User: The target is a bacterial SCP2 domain-containing protein.

Target sequence: MAEFLSSEWISALNEAAVSHSGLKEISLTTELTLGYRITDGPSWGLTVNKGKVSVYSGTDDAENVWFTTNRSTALKIANGTEDPLEAIIAGKLEIGGDPRVLVEQHDLFKGLGDVFASCRPD

Starting nanobody: QVQLQESGGGLVQAGGSLRLSCAASGRTSSIFIMGWFRQAPGKEREFVAAVIIINGSTYNADSVKGRFTISRDNAKNTVSLQMNSLKPEDTAVYYCAALALVEETGIWKWYWGQGTQVTVSS

The two are predicted to dock like this:
Amino acid sequence: MAEFLSSEWISALNEAAVSHSGLKEISLTTELTLGYRITDGPSWGLTVNKGKVSVYSGTDDAENVWFTTNRSTALKIANGTEDPLEAIIAGKLEIGGDPRVLVEQHDLFKGLGDVFASCRPD
Amino acid sequence: QVQLQESGGGLVQAGGSLRLSCAASGRTSSIFIMGWFRQAPGKEREFVAAVIIINGSTYNADSVKGRFTISRDNAKNTVSLQMNSLKPEDTAVYYCAALALVEETGIWKWYWGQGTQVTVSS
């Protein structure tokens, strides 16, 4: 099994995102680069470009929105036990960029949750 | 900048009810979220309830679900917290909070009121 935030986990996540037909359909009109900035572990992110989703390691200057949090909270989000919007409201997750994307792109974030679930981290 | 003013705190017997109110002034059109947090002696501040301004969706902490109801008056930029079936463990300073855009910097920031004391006697 791939360890959470490992290069193997990132690669598996990218392969799952590329092959997920539901995610492609719900992202056809979306342009978004979303970062996960981990304070005590490797950072990563993803790009959605009109139905094409790709996952990358590190941070990217093109990120429109980014979450800043620790490894523990990041794992809960990846496991589906914590919703990012609820975490921001509760003060467990810091957001950069415009937080309204979480409401406006609700279906995208649900689709990403399906991808995360297919790559269940250790 | 956003200013928040709480009212409605006080002393109430267990099982009783209390209604808190919070009025926002200043650059209120930039507010994305309004809500309530609380802090009991010796504890960290914790989330209680919030409303998303753009769509009216509400969120409650598990510890208060079914007992507390957040509502808002769009015309007055006011949120209220109806607190029913109060328990001694609800005793805390309750803070109104708003997540709003600082347009000069593009940064989204939490603004806080001064707090209002709620004391639930057994």
């Amino acid at each position: 099994m791939a360890e959470f935030l490992s290069s193997e986990w990132i690669s598996a996540l990218n392969e799952a995102a590329v092959s997920h037909s539901g995610l492609k359909e719900i992202s056809l009109t979306t342009e978004l680069t979303l970062g996960y900035r981990i304070t005590d572990g490797p950072s990563w992110g993803l790009t959605v470009n009109k139905g094409k989703v790709s996952v990358y390691s590190g941070t990217d200057d093109a990120e429109n929105v980014w979450f800043t949090t620790n490894r523990s909270t990041a794992l809960k989000i990846a496991n589906g036990t914590e919703d990012p919007l609820e975490a921001i409201i509760a003060g467990k997750l810091e957001i950069g960029g415009d937080p309204r994307v979480l409401v406006e792109q609700h279906d995208l974030f649900k689709g990403l949750g399906d991808v995360f679930a297919s790559c269940r981290p250790d | 900048q956003v200013q928040l003013q709480e009212s409605g705190g006080g002393l109430v017997q267990a099982g009783g009810s209390l209604r808190l109110s919070c009025a926002a002034s200043g650059r209120t059109s930039s507010i994305f979220i309004m809500g309530w947090f609380r802090q009991a002696p010796g504890k960290e501040r914790e989330f209680v309830a919030a409303v998303i301004i753009i769509n009216g969706s509400t969120y409650n902490a598990d510890s208060v679900k079914g007992r507390f109801t957040i509502s808002r008056d769009n015309a007055k930029n006011t949120v209220s917290l109806q607190m029913n079936s109060l328990k001694p463990e609800d005793t805390a300073v309750y803070y109104c909070a708003a997540l709003a855009l600082v347009e000069e910097t593009g940064i989204w920031k939490w603004y806080w009121g001064q707090g209002t004391q709620v004391t639930v006697s057994s």

Model: Every structure and effect on binding described here comes from computation, not experiment.

User: The first trial is Trp108→Tyr/Trp110→Met in CDR3, numbering sequentially along each chain. Trp108 rests against target Asp98, Pro99 and Arg100, while Trp110 grazes target Ile88 and Ile89. What happens?

Model: The pair is a predicted loss, so the starting design remains the incumbent. Tyr108 meets target Ile95 and Pro99, with a backbone hydrogen bond to Ile95, and Met110 touches target Ile89. The nanobody shifts, and its Ile33 and Tyr59 lose contacts. Neither mutation can be blamed alone.

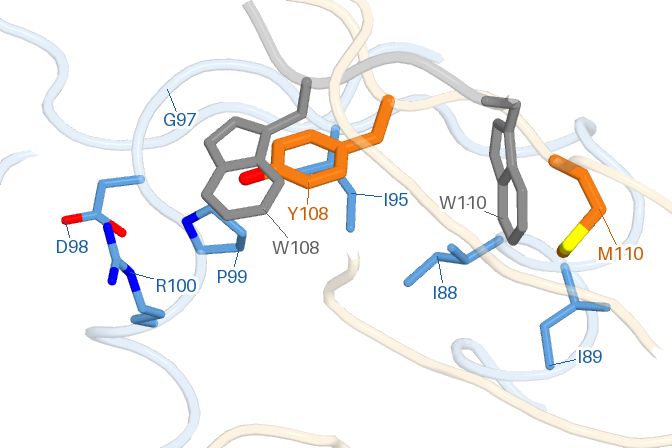
Trp108→Tyr/Trp110→Met near target Ile89, Ile95 and Pro99, with old side chains gray, new ones orange and target residues blue. The close-ups each come from a single predicted structure, whose polar contacts are dashed; the discussion ignores those that don't recur across predictions.

User: What about Ala50→Arg in CDR2, where the alanine just brushes target Ile89?

Model: It is predicted to be harmful and is dropped. No reliable binding arrangement emerges, perhaps because a long, charged side chain fits poorly beside that hydrophobic residue.

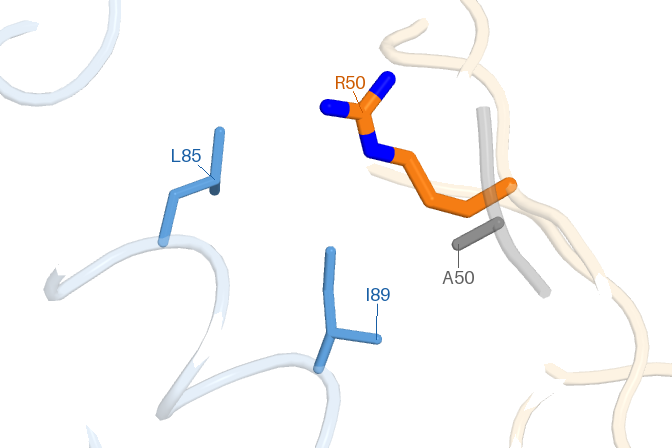
Ala50→Arg beside target Leu85 and Ile89.

User: And Tyr59→Arg in CDR2? The tyrosine lies against target Glu86 and Ile89.

Model: This is a large predicted gain and becomes the incumbent. Arg59 forms a salt bridge with Glu86, a charge pairing that tyrosine cannot offer and the likely reason. Contacts also change elsewhere: binder Gly106 gains a backbone hydrogen bond to target Gly97, while binder Trp108 leaves target Asp98 and Arg100.

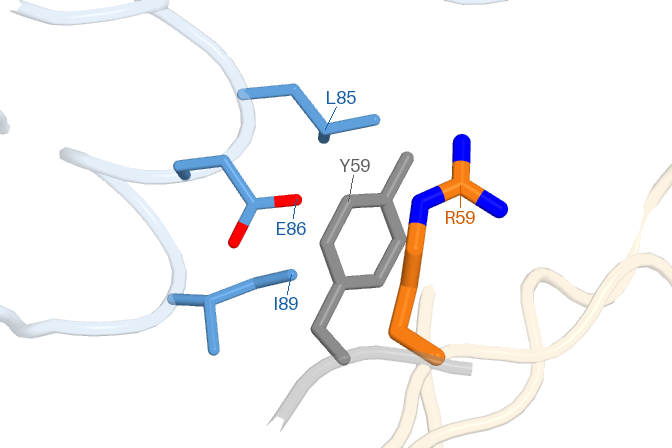
Tyr59→Arg with target Leu85, Glu86 and Ile89.

User: What does Gly106→Val do in CDR3, where glycine makes that backbone bond to target Gly97?

Model: The variant is predicted to bind worse and is set aside. Valine keeps the bond and reaches target Trp66, but binder Trp108 loses contact with target Gly96. Branching close to the backbone may disturb the loop.

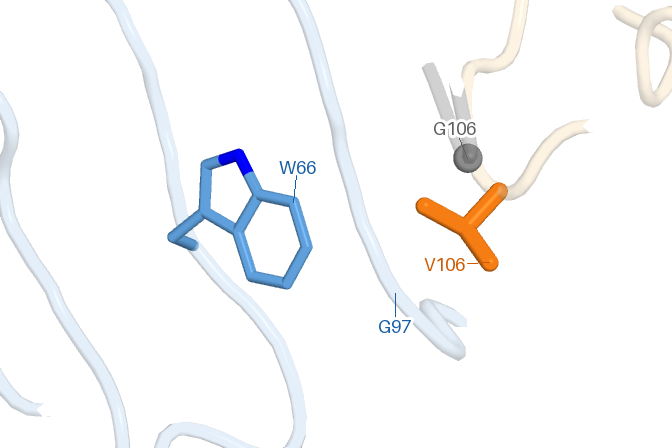
Gly106→Val with target Trp66 and Gly97.

User: How about Gly106→Arg, replacing the same backbone-bonded glycine?

Model: Arginine is predicted to be helpful and is carried forward. It too keeps the bond and reaches target Trp66, while binder Leu99 and Trp110 settle against target Ile88. Since valine also touches Trp66, that contact alone does not explain the result.

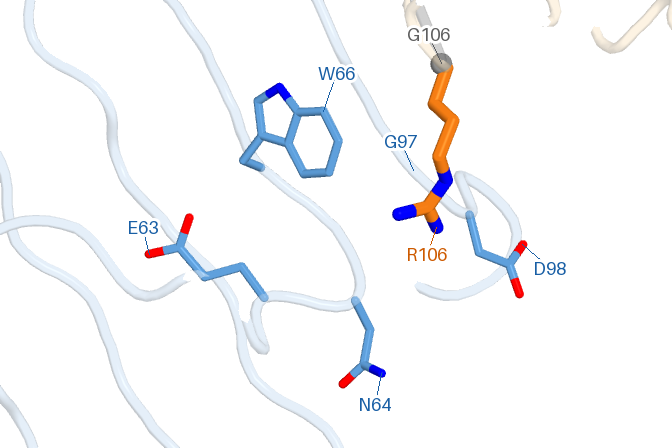
Gly106→Arg near target Glu63, Trp66, Gly97 and Asp98.

User: Next is Asn55→Ile/Arg106→His. Asn55 in CDR2 touches target Val103, and Arg106 contacts target Trp66 and Gly97.

Model: Together they give a predicted loss, and the incumbent stands. Both new residues keep those contacts, but binder Phe32 loses target Val103. That may contribute, though the two mutations' effects cannot be separated.

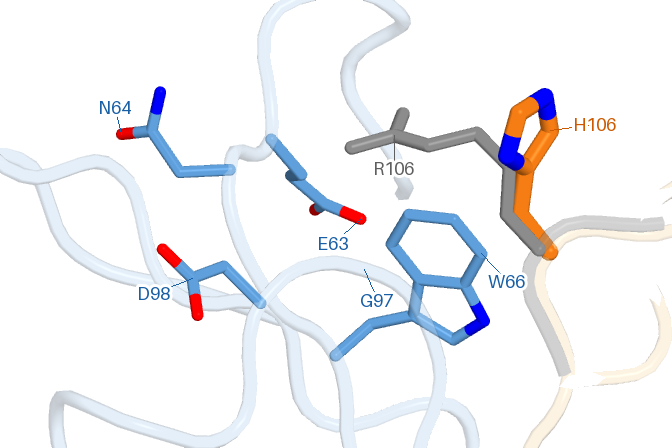
Arg106→His near target Asn64, Trp66 and Gly97.

User: Phe32 in CDR1 sits against target Pro99 and Val103. What follows from Phe32→Val?

Model: A large predicted loss, so phenylalanine stays. Valine holds only Pro99, probably being too short to span this hydrophobic patch. Other contacts also disappear, including a salt bridge from binder Lys109 to target Glu94.

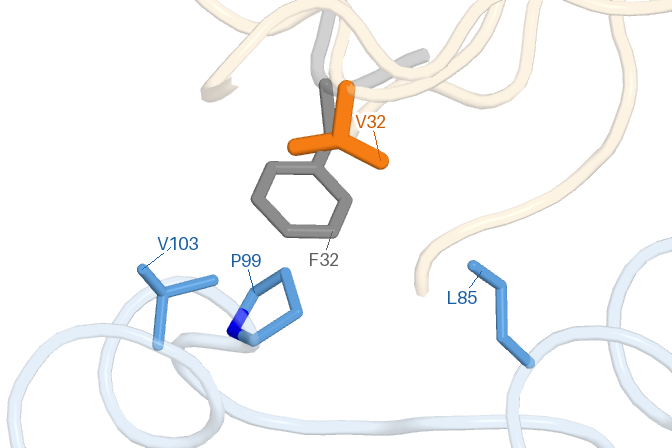
Phe32→Val facing target Leu85, Pro99 and Val103.

User: What about Leu99→Asn/Ile107→Val in CDR3? Leu99 touches target Ile88, and Ile107 touches target Trp66 and Glu94.

Model: This design is predicted to bind better and takes over as the incumbent. Asn99 only skims Ile88, and Val107 keeps just Glu94, but binder Phe32 gains target Leu85. The pair may let that ring seat more fully, though neither mutation earns the credit alone.

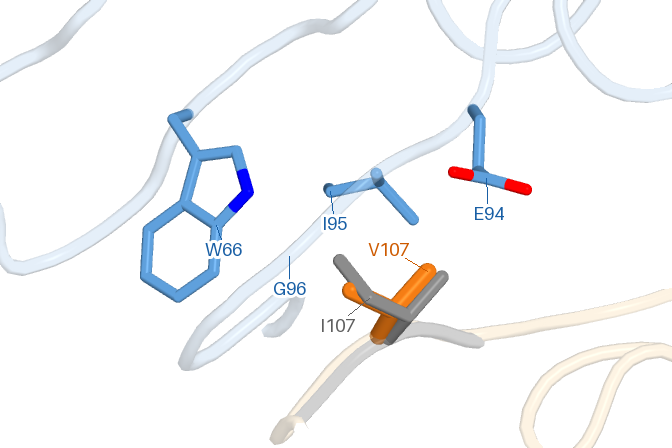
Ile107→Val beside target Trp66 and Glu94.

User: And Trp108→Phe? The tryptophan now lies along target Ile95, Gly96 and Pro99, with hydrogen bonds to the target backbone at Ile95 and Gly97.

Model: It is predicted to be harmless, but is not adopted. Phenylalanine keeps Pro99 and Ile95, including the backbone bond, and binder Lys109 adds contact with target Glu94. Tryptophan's contacts with Gly96 and Gly97 therefore look dispensable.

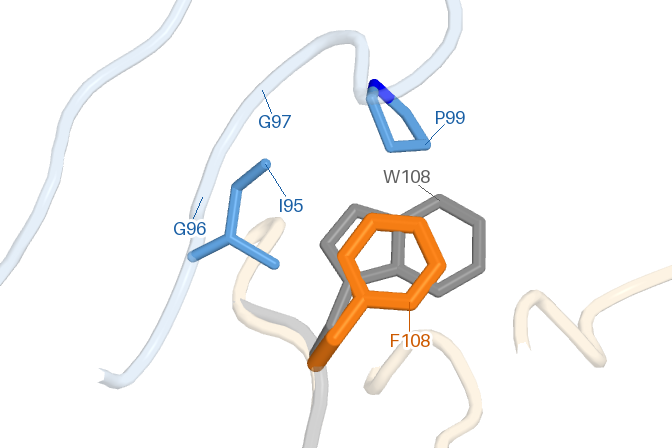
Trp108→Phe along target Ile95, Gly96, Gly97 and Pro99.

User: Does Asn99→Met matter, given that the asparagine hardly reaches target Ile88?

Model: Predicted binding is essentially unchanged, so Asn99 stays. Methionine makes fuller contact with Ile88, while binder Trp110 moves from that residue to target Ile89. The contacts seem to be traded with little net benefit.

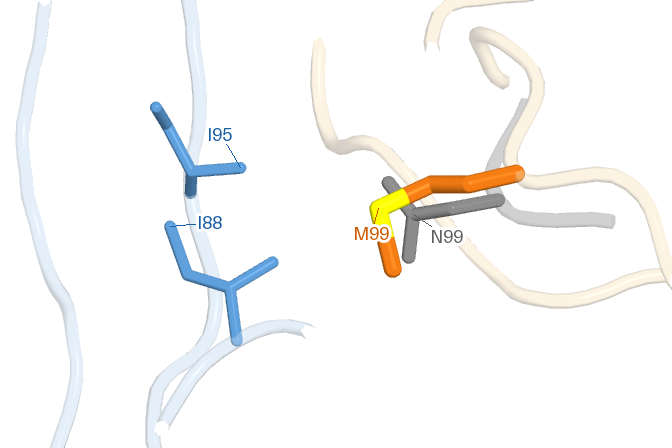
Asn99→Met near target Ile88 and Ile95.

User: Consider Arg59→Asp/Arg106→Leu. Arg59 pairs with target Glu86 and touches Ile89, while Arg106 has its backbone bond to target Gly97.

Model: The combination is predicted to be harmful and is discarded. Leu106 keeps the bond and touches target Trp66, but Asp59 puts a negative charge beside Glu86. Repulsion in place of a salt bridge is a plausible cause, although this trial does not isolate it.

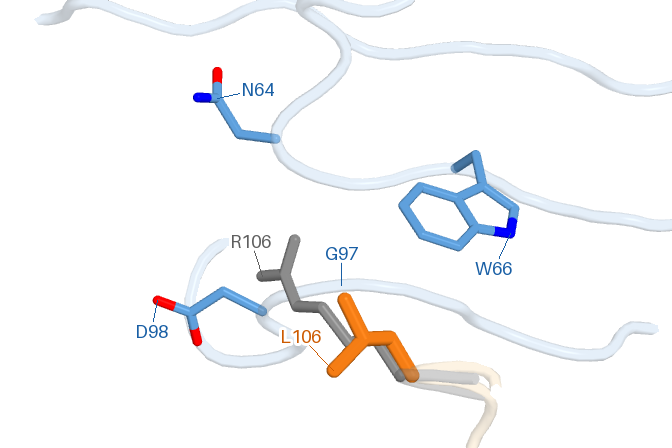
Arg106→Leu near target Trp66 and Gly97.

User: What of Phe32→Leu/Lys109→Asn? Phe32 now contacts target Leu85, Pro99, Leu102 and Val103, and Lys109 in CDR3 forms a salt bridge with target Glu94.

Model: This variant is predicted to bind far worse, leaving the incumbent in place. Leu32 retains only Pro99, and Asn109 scarcely reaches Glu94. Reduced hydrophobic contact and the missing charge pair could both contribute.

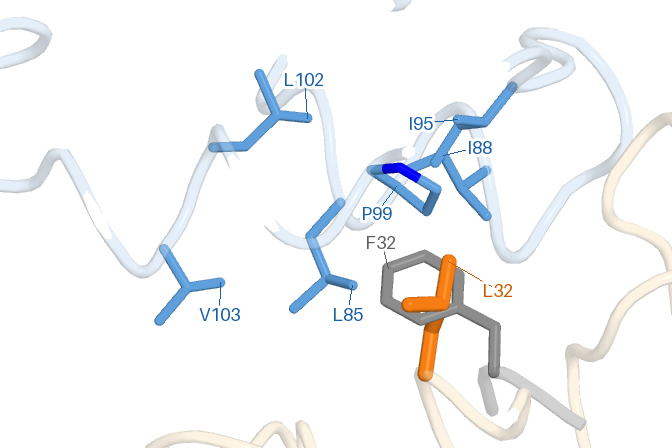
Phe32→Leu among target Leu85, Pro99, Leu102 and Val103.

User: And Phe32→Tyr/Arg106→Met, starting from that same hydrophobic patch and the backbone bond to target Gly97?

Model: The predicted loss is large, and neither is kept. Met106 preserves the bond. Tyr32 keeps most of the patch and hydrogen-bonds to the backbone of target Pro99, but loses target Val103. Its hydroxyl may be awkward in such nonpolar surroundings, though methionine could share the blame.

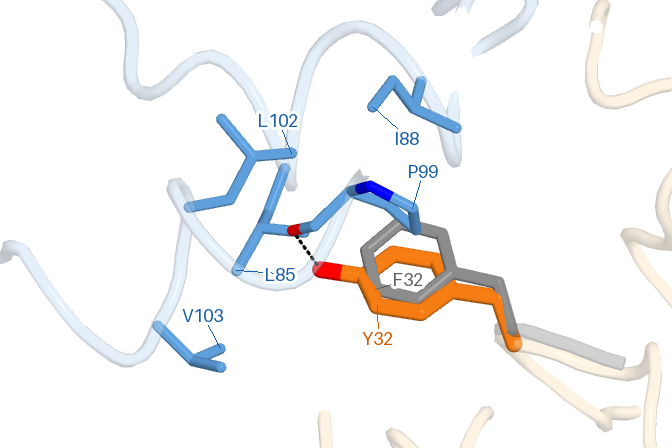
Phe32→Tyr among target Leu85, Pro99, Leu102 and Val103.

User: How does Arg106→Gly/Trp108→Tyr fare? Both original residues bond to target Gly97, and Trp108 also contacts target Ile95, Gly96 and Pro99.

Model: The pair is predicted to be neutral, so the incumbent remains. Gly106 keeps its backbone bond, while Tyr108 holds Pro99 and Ile95, again with a backbone bond to the latter. Main-chain pairing and an aromatic ring may suffice here.

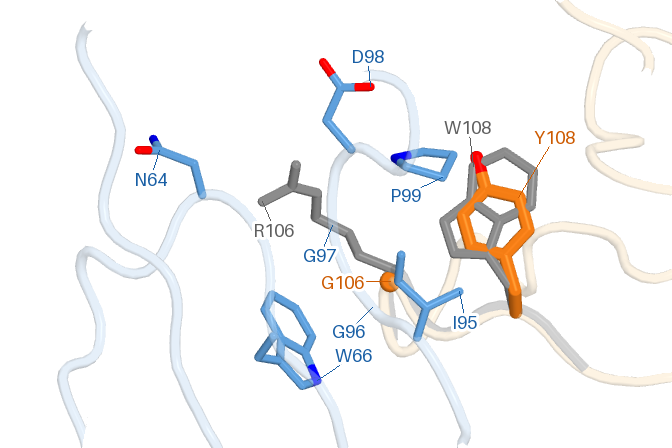
Arg106→Gly/Trp108→Tyr near target Trp66, Ile95, Gly97 and Pro99.

User: Next is Ile52→Val/Asn99→Leu. Ile52 in CDR2 grazes target Val103, and Asn99 skims target Ile88.

Model: The result is a predicted loss, and both mutations are dropped. Val52 still only brushes Val103, while Leu99 lightly meets target Ile88 and Ile95. Binder Trp110 no longer rests against Ile88, which may matter, but these small changes offer no clear explanation.

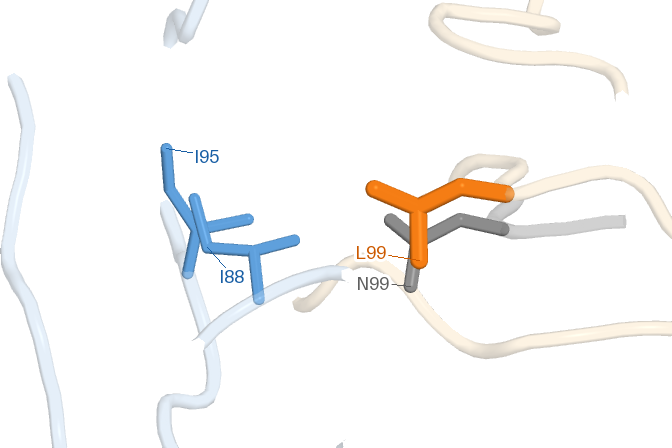
Asn99→Leu near target Ile88 and Ile95.

User: What about Arg106→Gly alone, at that backbone contact with target Gly97?

Model: The reversal is predicted to be harmless, though Arg106 is retained. The bond survives, as it needs no side chain. Arginine's earlier advantage may depend on its surroundings, which have since changed at binder positions 99 and 107.

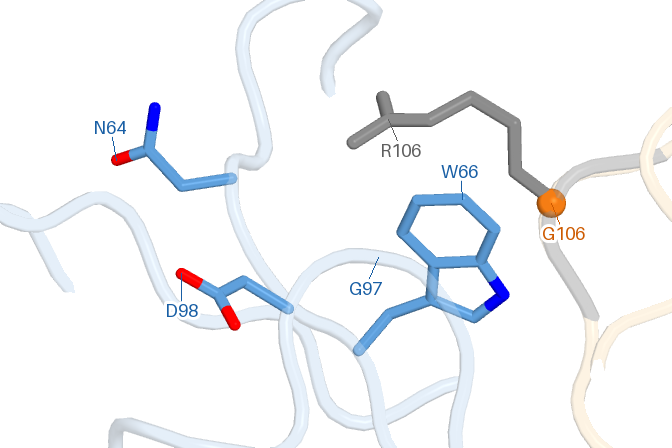
Arg106→Gly near target Asn64, Trp66, Gly97 and Asp98.

User: And Phe32→Ile/Val107→Ala? Phe32 spans target Leu85, Pro99, Leu102 and Val103, and Val107 touches target Glu94.

Model: The pair is predicted to be very harmful, so the incumbent holds. Ala107 keeps Glu94, but Ile32 retains only Pro99, while binder Ile52 picks up target Leu85. Losing the ring is the likelier cause, given the other variants at position 32, though alanine may contribute.

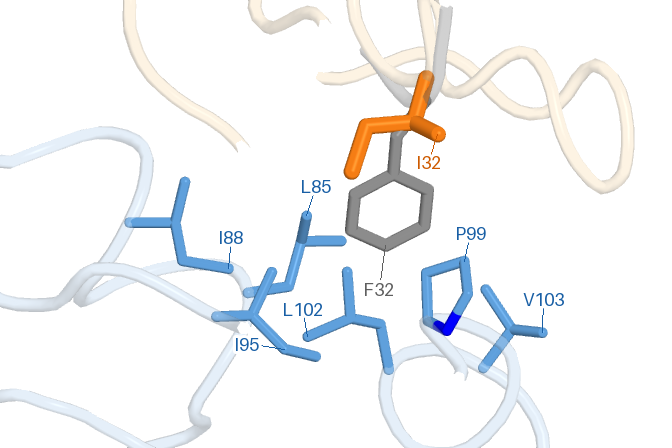
Phe32→Ile among target Leu85, Pro99, Leu102 and Val103.

User: Which design is best overall?

Model: The incumbent, carrying Tyr59→Arg/Leu99→Asn/Gly106→Arg/Ile107→Val. It is predicted to bind far better than the starting nanobody, and its interface is modelled with confidence.

Final sequence: QVQLQESGGGLVQAGGSLRLSCAASGRTSSIFIMGWFRQAPGKEREFVAAVIIINGSTRNADSVKGRFTISRDNAKNTVSLQMNSLKPEDTAVYYCAANALVEETRVWKWYWGQGTQVTVSS

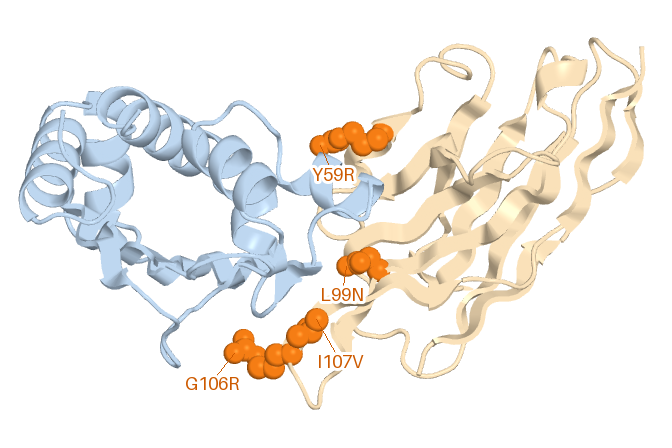
The whole final complex, with the target pale blue, the binder pale orange and the side chains that differ from the start as orange spheres.

User: What does this target want from a binder?

Model: The predictions favor phenylalanine at binder position 32, covering the hydrophobic patch of target Leu85, Pro99, Leu102 and Val103. They also favor positive charges facing the target's glutamates: Arg59 at Glu86 and, less certainly because it is never changed alone, Lys109 at Glu94.

In CDR3, the backbone at positions 106 and 108 pairs with target Gly97 and Ile95. Position 108 suits an aromatic ring, with phenylalanine or tyrosine tolerated in place of tryptophan in the final setting. Glycine and arginine do about equally well at 106 there, and binder Trp110 rests on target Ile88. Asn99 and Val107 are favored as a pair, though methionine also serves at 99.

The predictions argue most strongly against replacing Phe32, since every design with valine, leucine, isoleucine or tyrosine there shows a large predicted loss. They also disfavor arginine at binder position 50, valine at 106 and, probably, a negative charge at 59.